Client: My target is a protein containing a response regulator receiver domain. Its site spans a helical surface of mixed leucines and acidic residues, along with neighboring loops.

The target sequence is: MSVQPVALLVEDDALLVLQIEDEFTDAGFEIYSALHGTAAIAEIDSDPTQFFCLVTDIRLGTPIDGWAVARHARLKSPEIIVVYITGDSSAAWKTEGVPDSILLNKPLWPGQLSAVVIDLVNKRNQVA

The starting design, a helical minibinder of 79 residues, is: SAEKRRRRDELKPLAVQEYRGYNREAAKYYERLAEVPPGSPEALEIIRELRAYREAYERYANPLLAEWHELLIELEAEQ

This is the structural model for those sequences.
């Protein structure tokens, strides 16, 4: 049997966590969720290669924000797909976002995030 | 605790079932949005309506989600 790709979600909004987990499961991805950056960093450090994709809210209500989580993830897993989600316009994405990342604004339409991630996976496979 | 982790895991699939009802209703808002110019006053009003519906749903219509979220917070704090 094939190994299911695993995504890491860092989000403290419960309804959005359920929405994203449901969408990713329907798309054939396994997903693990953390409420804030400290928990996310710990999970990345436990097995840096377990995640193909990081989805993170930028503001997490703690000193470790989504920018920091994404930088850490890319340091440990340079090929990881990174998608940021935000509730405001973020000019900071141009300077704080890791290379080749995507920024999505809330509210997220049903299916929007999974479609973006699938497209990014397909583009990666086409370049290889 | 083991009991909190068990309750969290029991609640999640039930909260997801309720969420899928929300998702069907939310789809109606996205259909309306597709009929108007992006960024128009009409589009902004539909987005405000969807946001209000989502907030009411979270607050009143899915108590399993609220309990599940409380357990997530408590369990993460125990670590």
């Amino acid at each position: 049997m094939s190994v299911q790709p695993v995504a890491l979600l860092v989000e403290d909004d419960a309804l959005l966590v359920l929405q994203i987990e449901d969408e990713f499961t329907d798309a054939g991805f396994e997903i693990y969720s953390a409420l804030h950056g400290t928990a996310a960093i710990a999970e990345i450090d436990s097995d840096p290669t377990q995640f193909f994709c990081l989805v993170t809210d930028i503001r997490l209500g703690t000193p470790i924000d989504g920018w920091a989580v994404a930088r850490h993830a890319r340091l440990k897993s340079p090929e990881i797909i990174v998608v940021y989600i935000t509730g405001d316009s973020s000019a900071a994405w141009k300077t704080e976002g890791v290379p080749d990342s995507i920024l999505l604004n809330k509210p997220l339409w049903p299916g929007q995030l999974s479609a973006v991630v699938i497209d990014l996976v397909n583009k990666r496979n086409q370049v290889a | 605790s083991a009991e909190k982790r068990r309750r969290r895991d029991e609640l999640k699939p039930l909260a997801v079932q309720e969420y899928r009802g929300y998702n069907r209703e939310a789809a109606k808002y996205y259909e309306r949005l597709a009929e108007v110019p992006p960024g128009s006053p009409e589009a902004l009003e539909i987005i405000r309506e969807l946001r209000a519906y989502r907030e009411a749903y979270e607050r009143y219509a899915n108590p399993l989600l609220a309990e599940w979220h409380e357990l997530l917070i408590e369990l993460e704090a125990e670590q």

Consultant: All the structures and binding outcomes here are computed estimates, with nothing measured. Each step is compared with the reference, meaning the best design so far, and mutations are always in the binder.

Client: What does Y57M/E58I do? Both original residues, in helix 2, lie against target L15, and E58 sits near the like charge of target D13.

Consultant: Predicted affinity falls sharply, and no reliable pose emerges. Removing a repulsion ought to help, so losing the aromatic ring or putting a branched isoleucine in the helix may outweigh it.

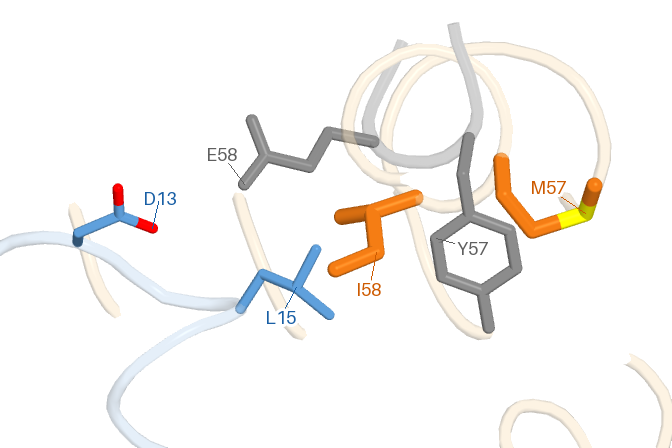
Y57M/E58I is laid onto the reference pose near target D13 and L15, with old side chains gray, new ones orange and target residues blue. In every panel, a dashed line is a polar contact in that particular model; the text follows the consensus of the predictions, so the two can differ.

Client: And E58L/E76K? Besides E58, this changes E76 in helix 3, which hydrogen-bonds to the target's L35 backbone and touches its L35, H36 and A39.

Consultant: It comes out behind in the prediction, with its placement uncertain. Lysine cannot accept a hydrogen bond as glutamate does, a plausible cost, though E58L may contribute.

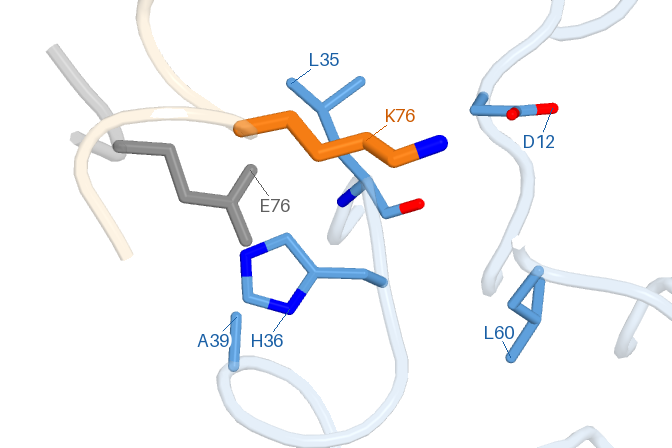
E76K is overlaid on the reference pose near target L35, H36 and A39.

Client: R20K/R54S changes two arginines. R20 forms a salt bridge with target D22, while R54 pairs with target D13 and leans on L15.

Consultant: Predicted binding is about level, so the reference stays. K20 finds no lasting partner, and S54 only grazes target L15. These salt bridges seem to add little here, perhaps because water competes for the charges.

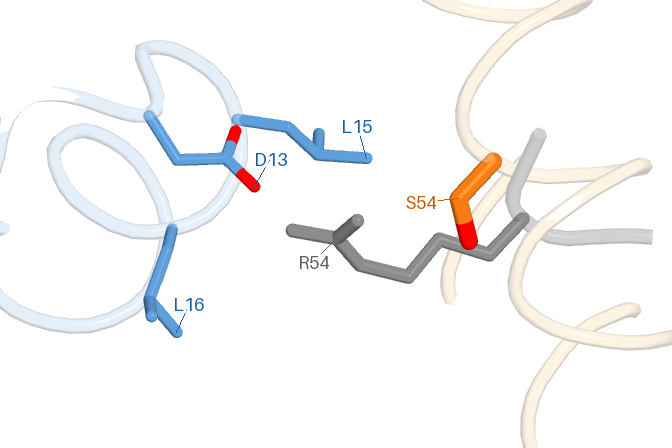
R54S is shown beside target D13, L15 and L16.

Client: What about Y30F/I73M? Y30, in helix 1, hydrogen-bonds to the target's L108 backbone and rests on its W109 and P110. I73, in helix 3, touches target L35.

Consultant: This is a predicted gain, and it becomes the reference. F30 lies along the target loop from P107 to P110 and M73 keeps target L35, though binder L33 leaves target W109. A ring without a hydroxyl may fit this nonpolar loop better, but neither mutation is isolated.

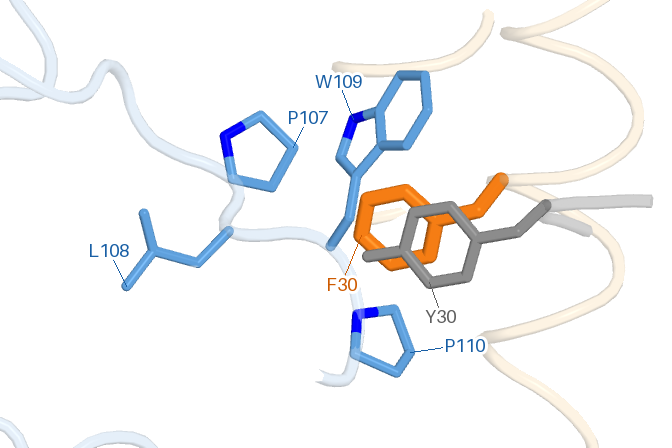
Y30F is shown with target P107, L108, W109 and P110.

Client: How does Y22H fare? That helix 1 tyrosine sits against target L15.

Consultant: It is predicted to weaken binding. H22 still reaches the leucine, but binder R54 loses its salt bridge to target D13. A smaller, more polar ring probably covers leucine less well.

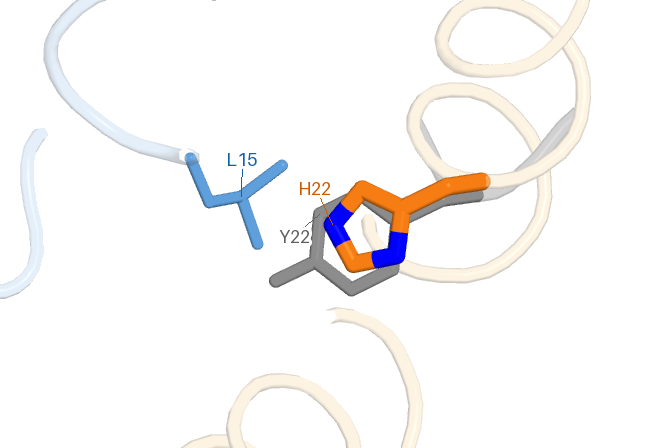
Y22H appears next to target L15.

Client: Suppose it is paired, as K12H/Y22H. K12, in helix 1, lies against target E21 and forms a salt bridge with it.

Consultant: The pair also comes out behind in the prediction. H12 hydrogen-bonds to target E21, and H22 stays on target L15. Binder Y19 trades target L15 for D22 and binder L33 regains target W109, while binder V16 leaves target L18 and the R54 bridge breaks again. Y22H could account for the loss by itself.

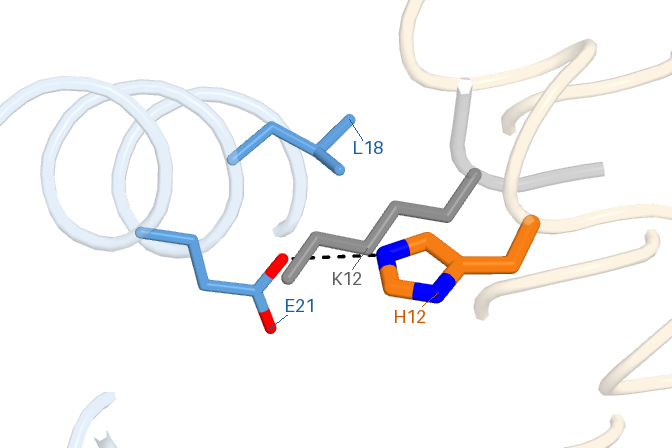
K12H is drawn with target L18 and E21.

Client: And K12H/Y19R? Along with that lysine, it replaces helix 1's Y19, which spreads over target L15, L18 and Q19.

Consultant: The predicted loss is large, with no dependable docking. I suspect a charged arginine is a poor substitute for a ring over those leucines, although both positions change at once.

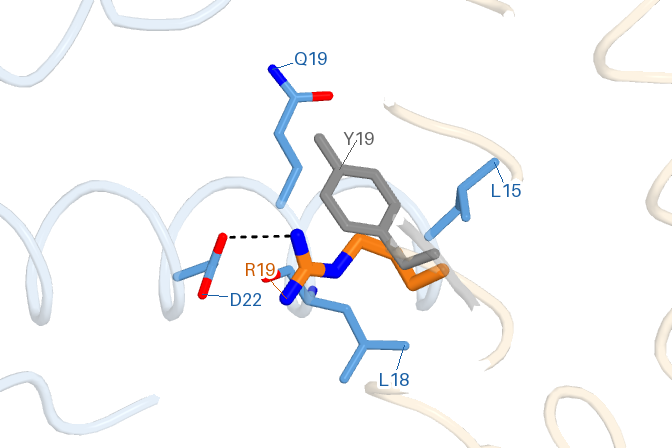
Y19R is shown among target L15, L18, Q19 and D22.

Client: N62M alters a loop residue between helices 2 and 3 that has no consistent target contact. What happens?

Consultant: Predicted affinity rises, and M62 joins the reference. It reaches target L15, likely adding nonpolar cover that asparagine cannot. Binder L33 and W68 pick up target W109 and A14, respectively, while packing lapses between binder K12, Y57 and W68 and target E21, L15 and V17.

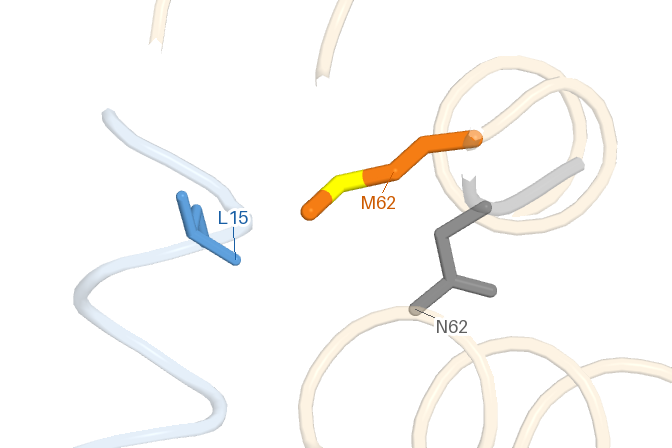
N62M is pictured beside target L15.

Client: What of I47A, where the helix 2 isoleucine touches target P107?

Consultant: Predicted affinity falls. A47 still meets the proline, and binder K12 replaces Y19 against target L18. Alanine presumably buries less of the proline ring.

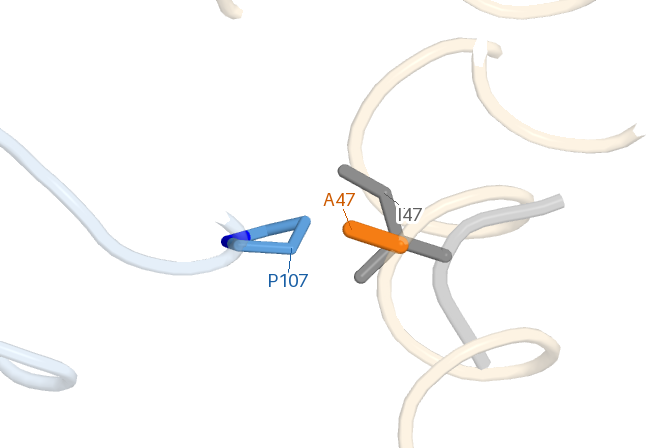
I47A is shown with target P107.

Client: Consider Y19H/L65P. Y19 now touches target L15, L18, Q19 and D22, and L65, in helix 3, sits on target A14, L15 and L18.

Consultant: It comes out far behind in the prediction and lacks a trustworthy pose. Proline probably disrupts the helix, and histidine may cover the leucines poorly.

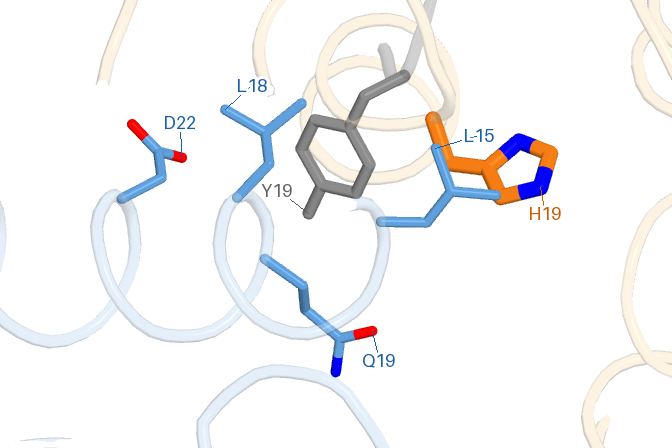
Y19H appears with target L15, L18, Q19 and D22.

Client: And K12N alone, at the lysine that bridges to target E21?

Consultant: It is predicted to weaken binding greatly, leaving no clear bound arrangement. Asparagine is neutral and may be too short to reach the glutamate, whereas histidine can still form a hydrogen bond there.

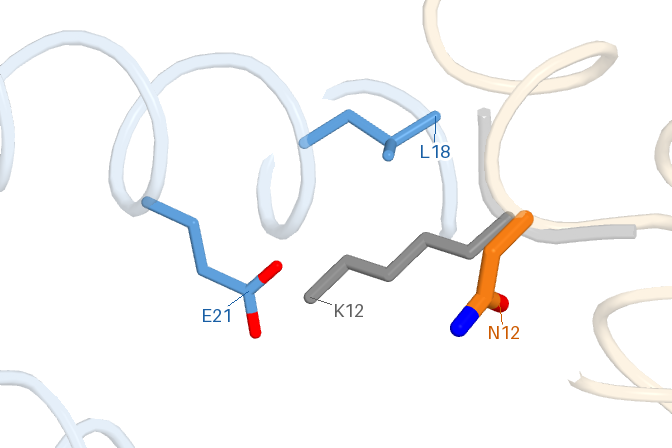
K12N is shown near target L18 and E21.

Client: Does R20H matter? That helix 1 arginine pairs with target D22.

Consultant: Predicted affinity is essentially unchanged, and the reference keeps R20. H20 only brushes the aspartate. As with the earlier lysine, this suggests the salt bridge is dispensable.

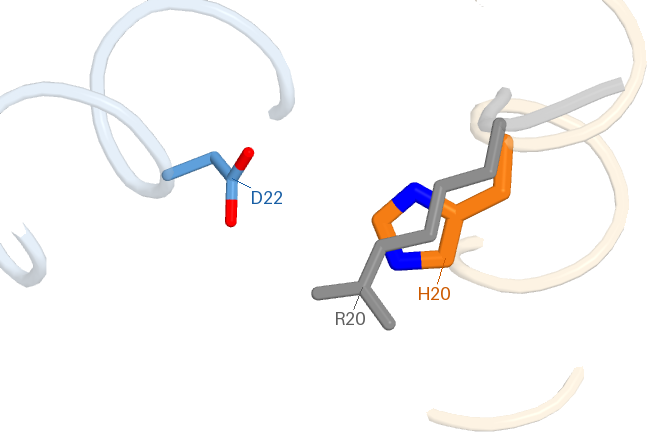
R20H is drawn beside target D22.

Client: What does F30Y/I47L give? F30 lines the target loop from P107 to P110, and I47 meets target P107.

Consultant: A large predicted loss. Y30 keeps target P107 and W109 but not L108 or P110, while L47 stays on P107. Binder E76 gains target A34, and binder W68 loses target A14. The hydroxyl may spoil the ring's fit, though leucine's different shape could also matter.

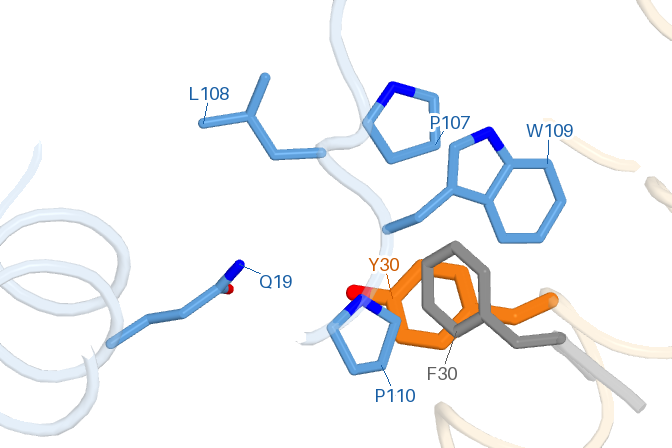
F30Y is shown with target Q19 and the loop from P107 to P110.

Client: And K12F/F30Y, changing that same ring along with the partner of target E21?

Consultant: Predicted affinity falls steeply, and the pose is too uncertain to read contacts from. Phenylalanine offers glutamate neither a charge nor a hydrogen bond, which may compound any cost of the tyrosine.

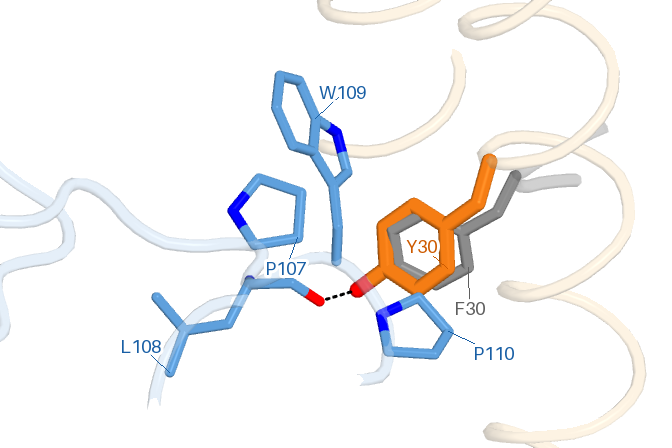
F30Y is pictured against target P107, L108, W109 and P110.

Client: How about F30S/L65Y? F30 covers the loop around target W109, and L65 covers target A14, L15 and L18.

Consultant: This step lands far behind in the prediction, without a settled pose. Serine likely leaves the loop uncovered, and tyrosine may crowd the target helix.

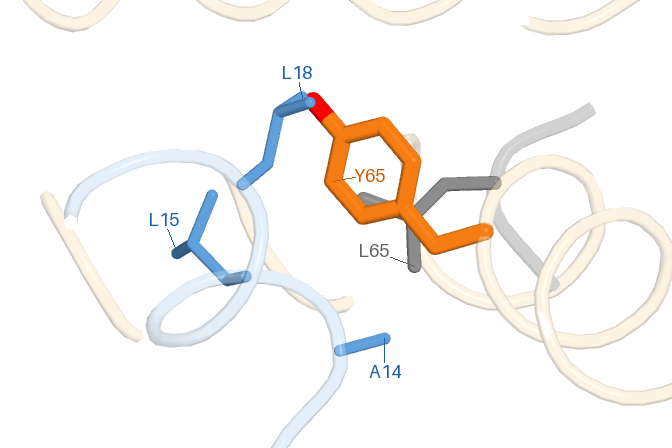
L65Y is shown by target A14, L15 and L18.

Client: A15R/L65K changes that leucine and a helix 1 alanine that just skims target L18. What is the result?

Consultant: A heavy predicted loss, with no convincing placement. Both mutations put long, charged side chains by a nonpolar patch, where shedding their water is probably costly.

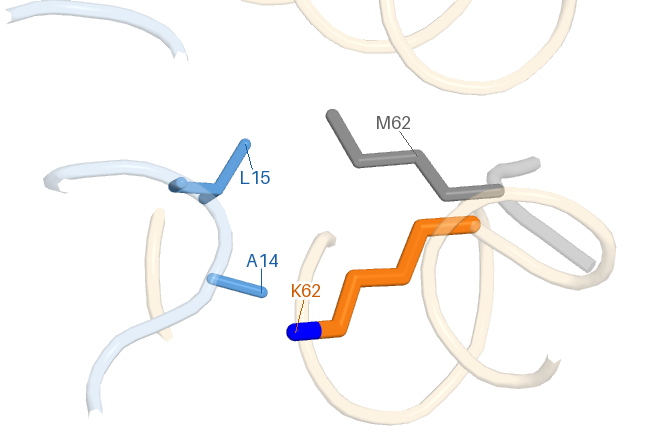
M62K, the subject of a separate step, is shown near target A14 and L15.

Client: What happens with M62K/L72A? M62 rests on target L15, and L72, in helix 3, on target L35. In the order of steps, this one comes just before A15R/L65K, against the same reference.

Consultant: The prediction is roughly a tie, so the reference stands. K62 only grazes target A14, and A72 hardly reaches target L35. Binder Y57 and E58 return to target L15 and binder M73 adds target H36, which may compensate.

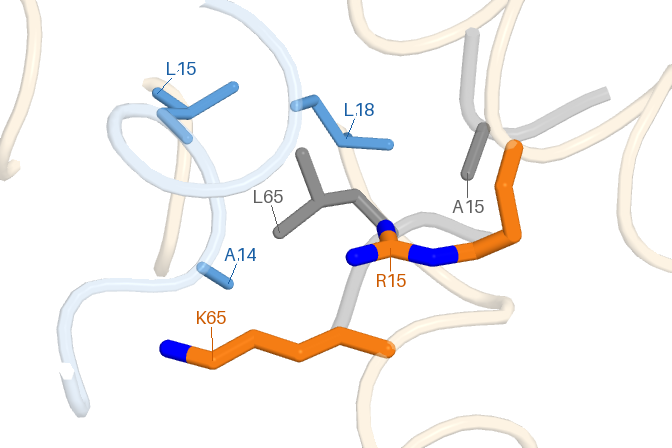
A15R/L65K, for comparison, is shown with target A14, L15 and L18.

Client: And K12H/L65V? K12 has its salt bridge to target E21, and L65 its contacts with target A14, L15 and L18.

Consultant: It comes out ahead in the prediction and becomes the reference. H12 hydrogen-bonds to target E21, and V65 touches only target L18. Binder L50, W68 and H69 lose target P107, A14 and L35, respectively. These contacts do not explain the gain, and neither mutation can be credited alone.

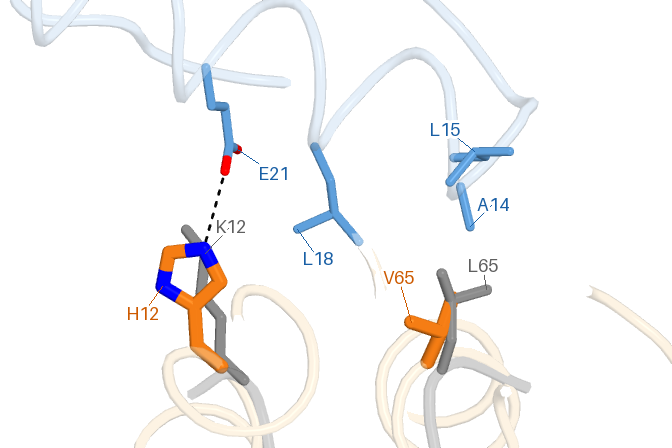
K12H/L65V is shown with target A14, L15, L18 and E21.

Client: Which design is best overall?

Consultant: The one carrying K12H/Y30F/N62M/L65V/I73M. It comes out far ahead of the start in the prediction, with a confidently modelled interface.

Its sequence is: SAEKRRRRDELHPLAVQEYRGYNREAAKYFERLAEVPPGSPEALEIIRELRAYREAYERYAMPLVAEWHELLMELEAEQ

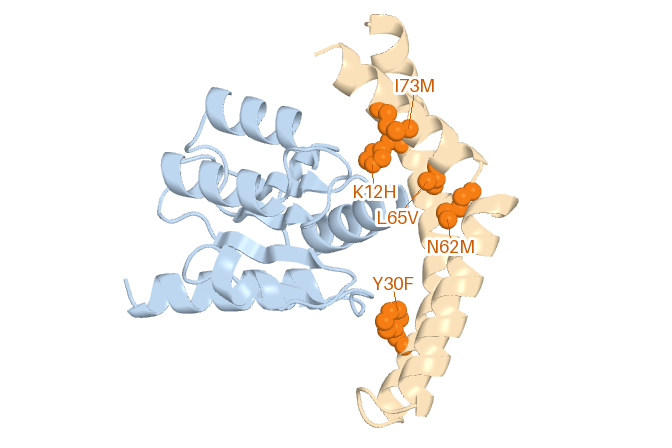
The whole final complex has the target pale blue and the binder pale orange, with side chains that differ from the start as orange spheres.

Client: So what does this target want from a binder?

Consultant: The predictions favor nonpolar cover for target L15 and L18, from tyrosines at binder positions 19 and 22, methionine at 62 and a compact aliphatic residue at 65. Against the target loop from P107 to P110, they favor phenylalanine at 30 and isoleucine at 47. Position 12 appears to need a hydrogen-bond donor that reaches target E21, such as histidine or lysine. Binder H69 and E76 bond to the target backbone, and L72 and M73 cover target L35, though their separate contributions are unknown. The arginines at 20 and 54 look replaceable.

The predictions disfavor asparagine at 12, histidine at 22 and alanine at 47. On the less certain evidence of paired mutations, they also argue against replacing Y19, putting tyrosine or serine at 30, or placing proline, a bulky ring or a charge at 65.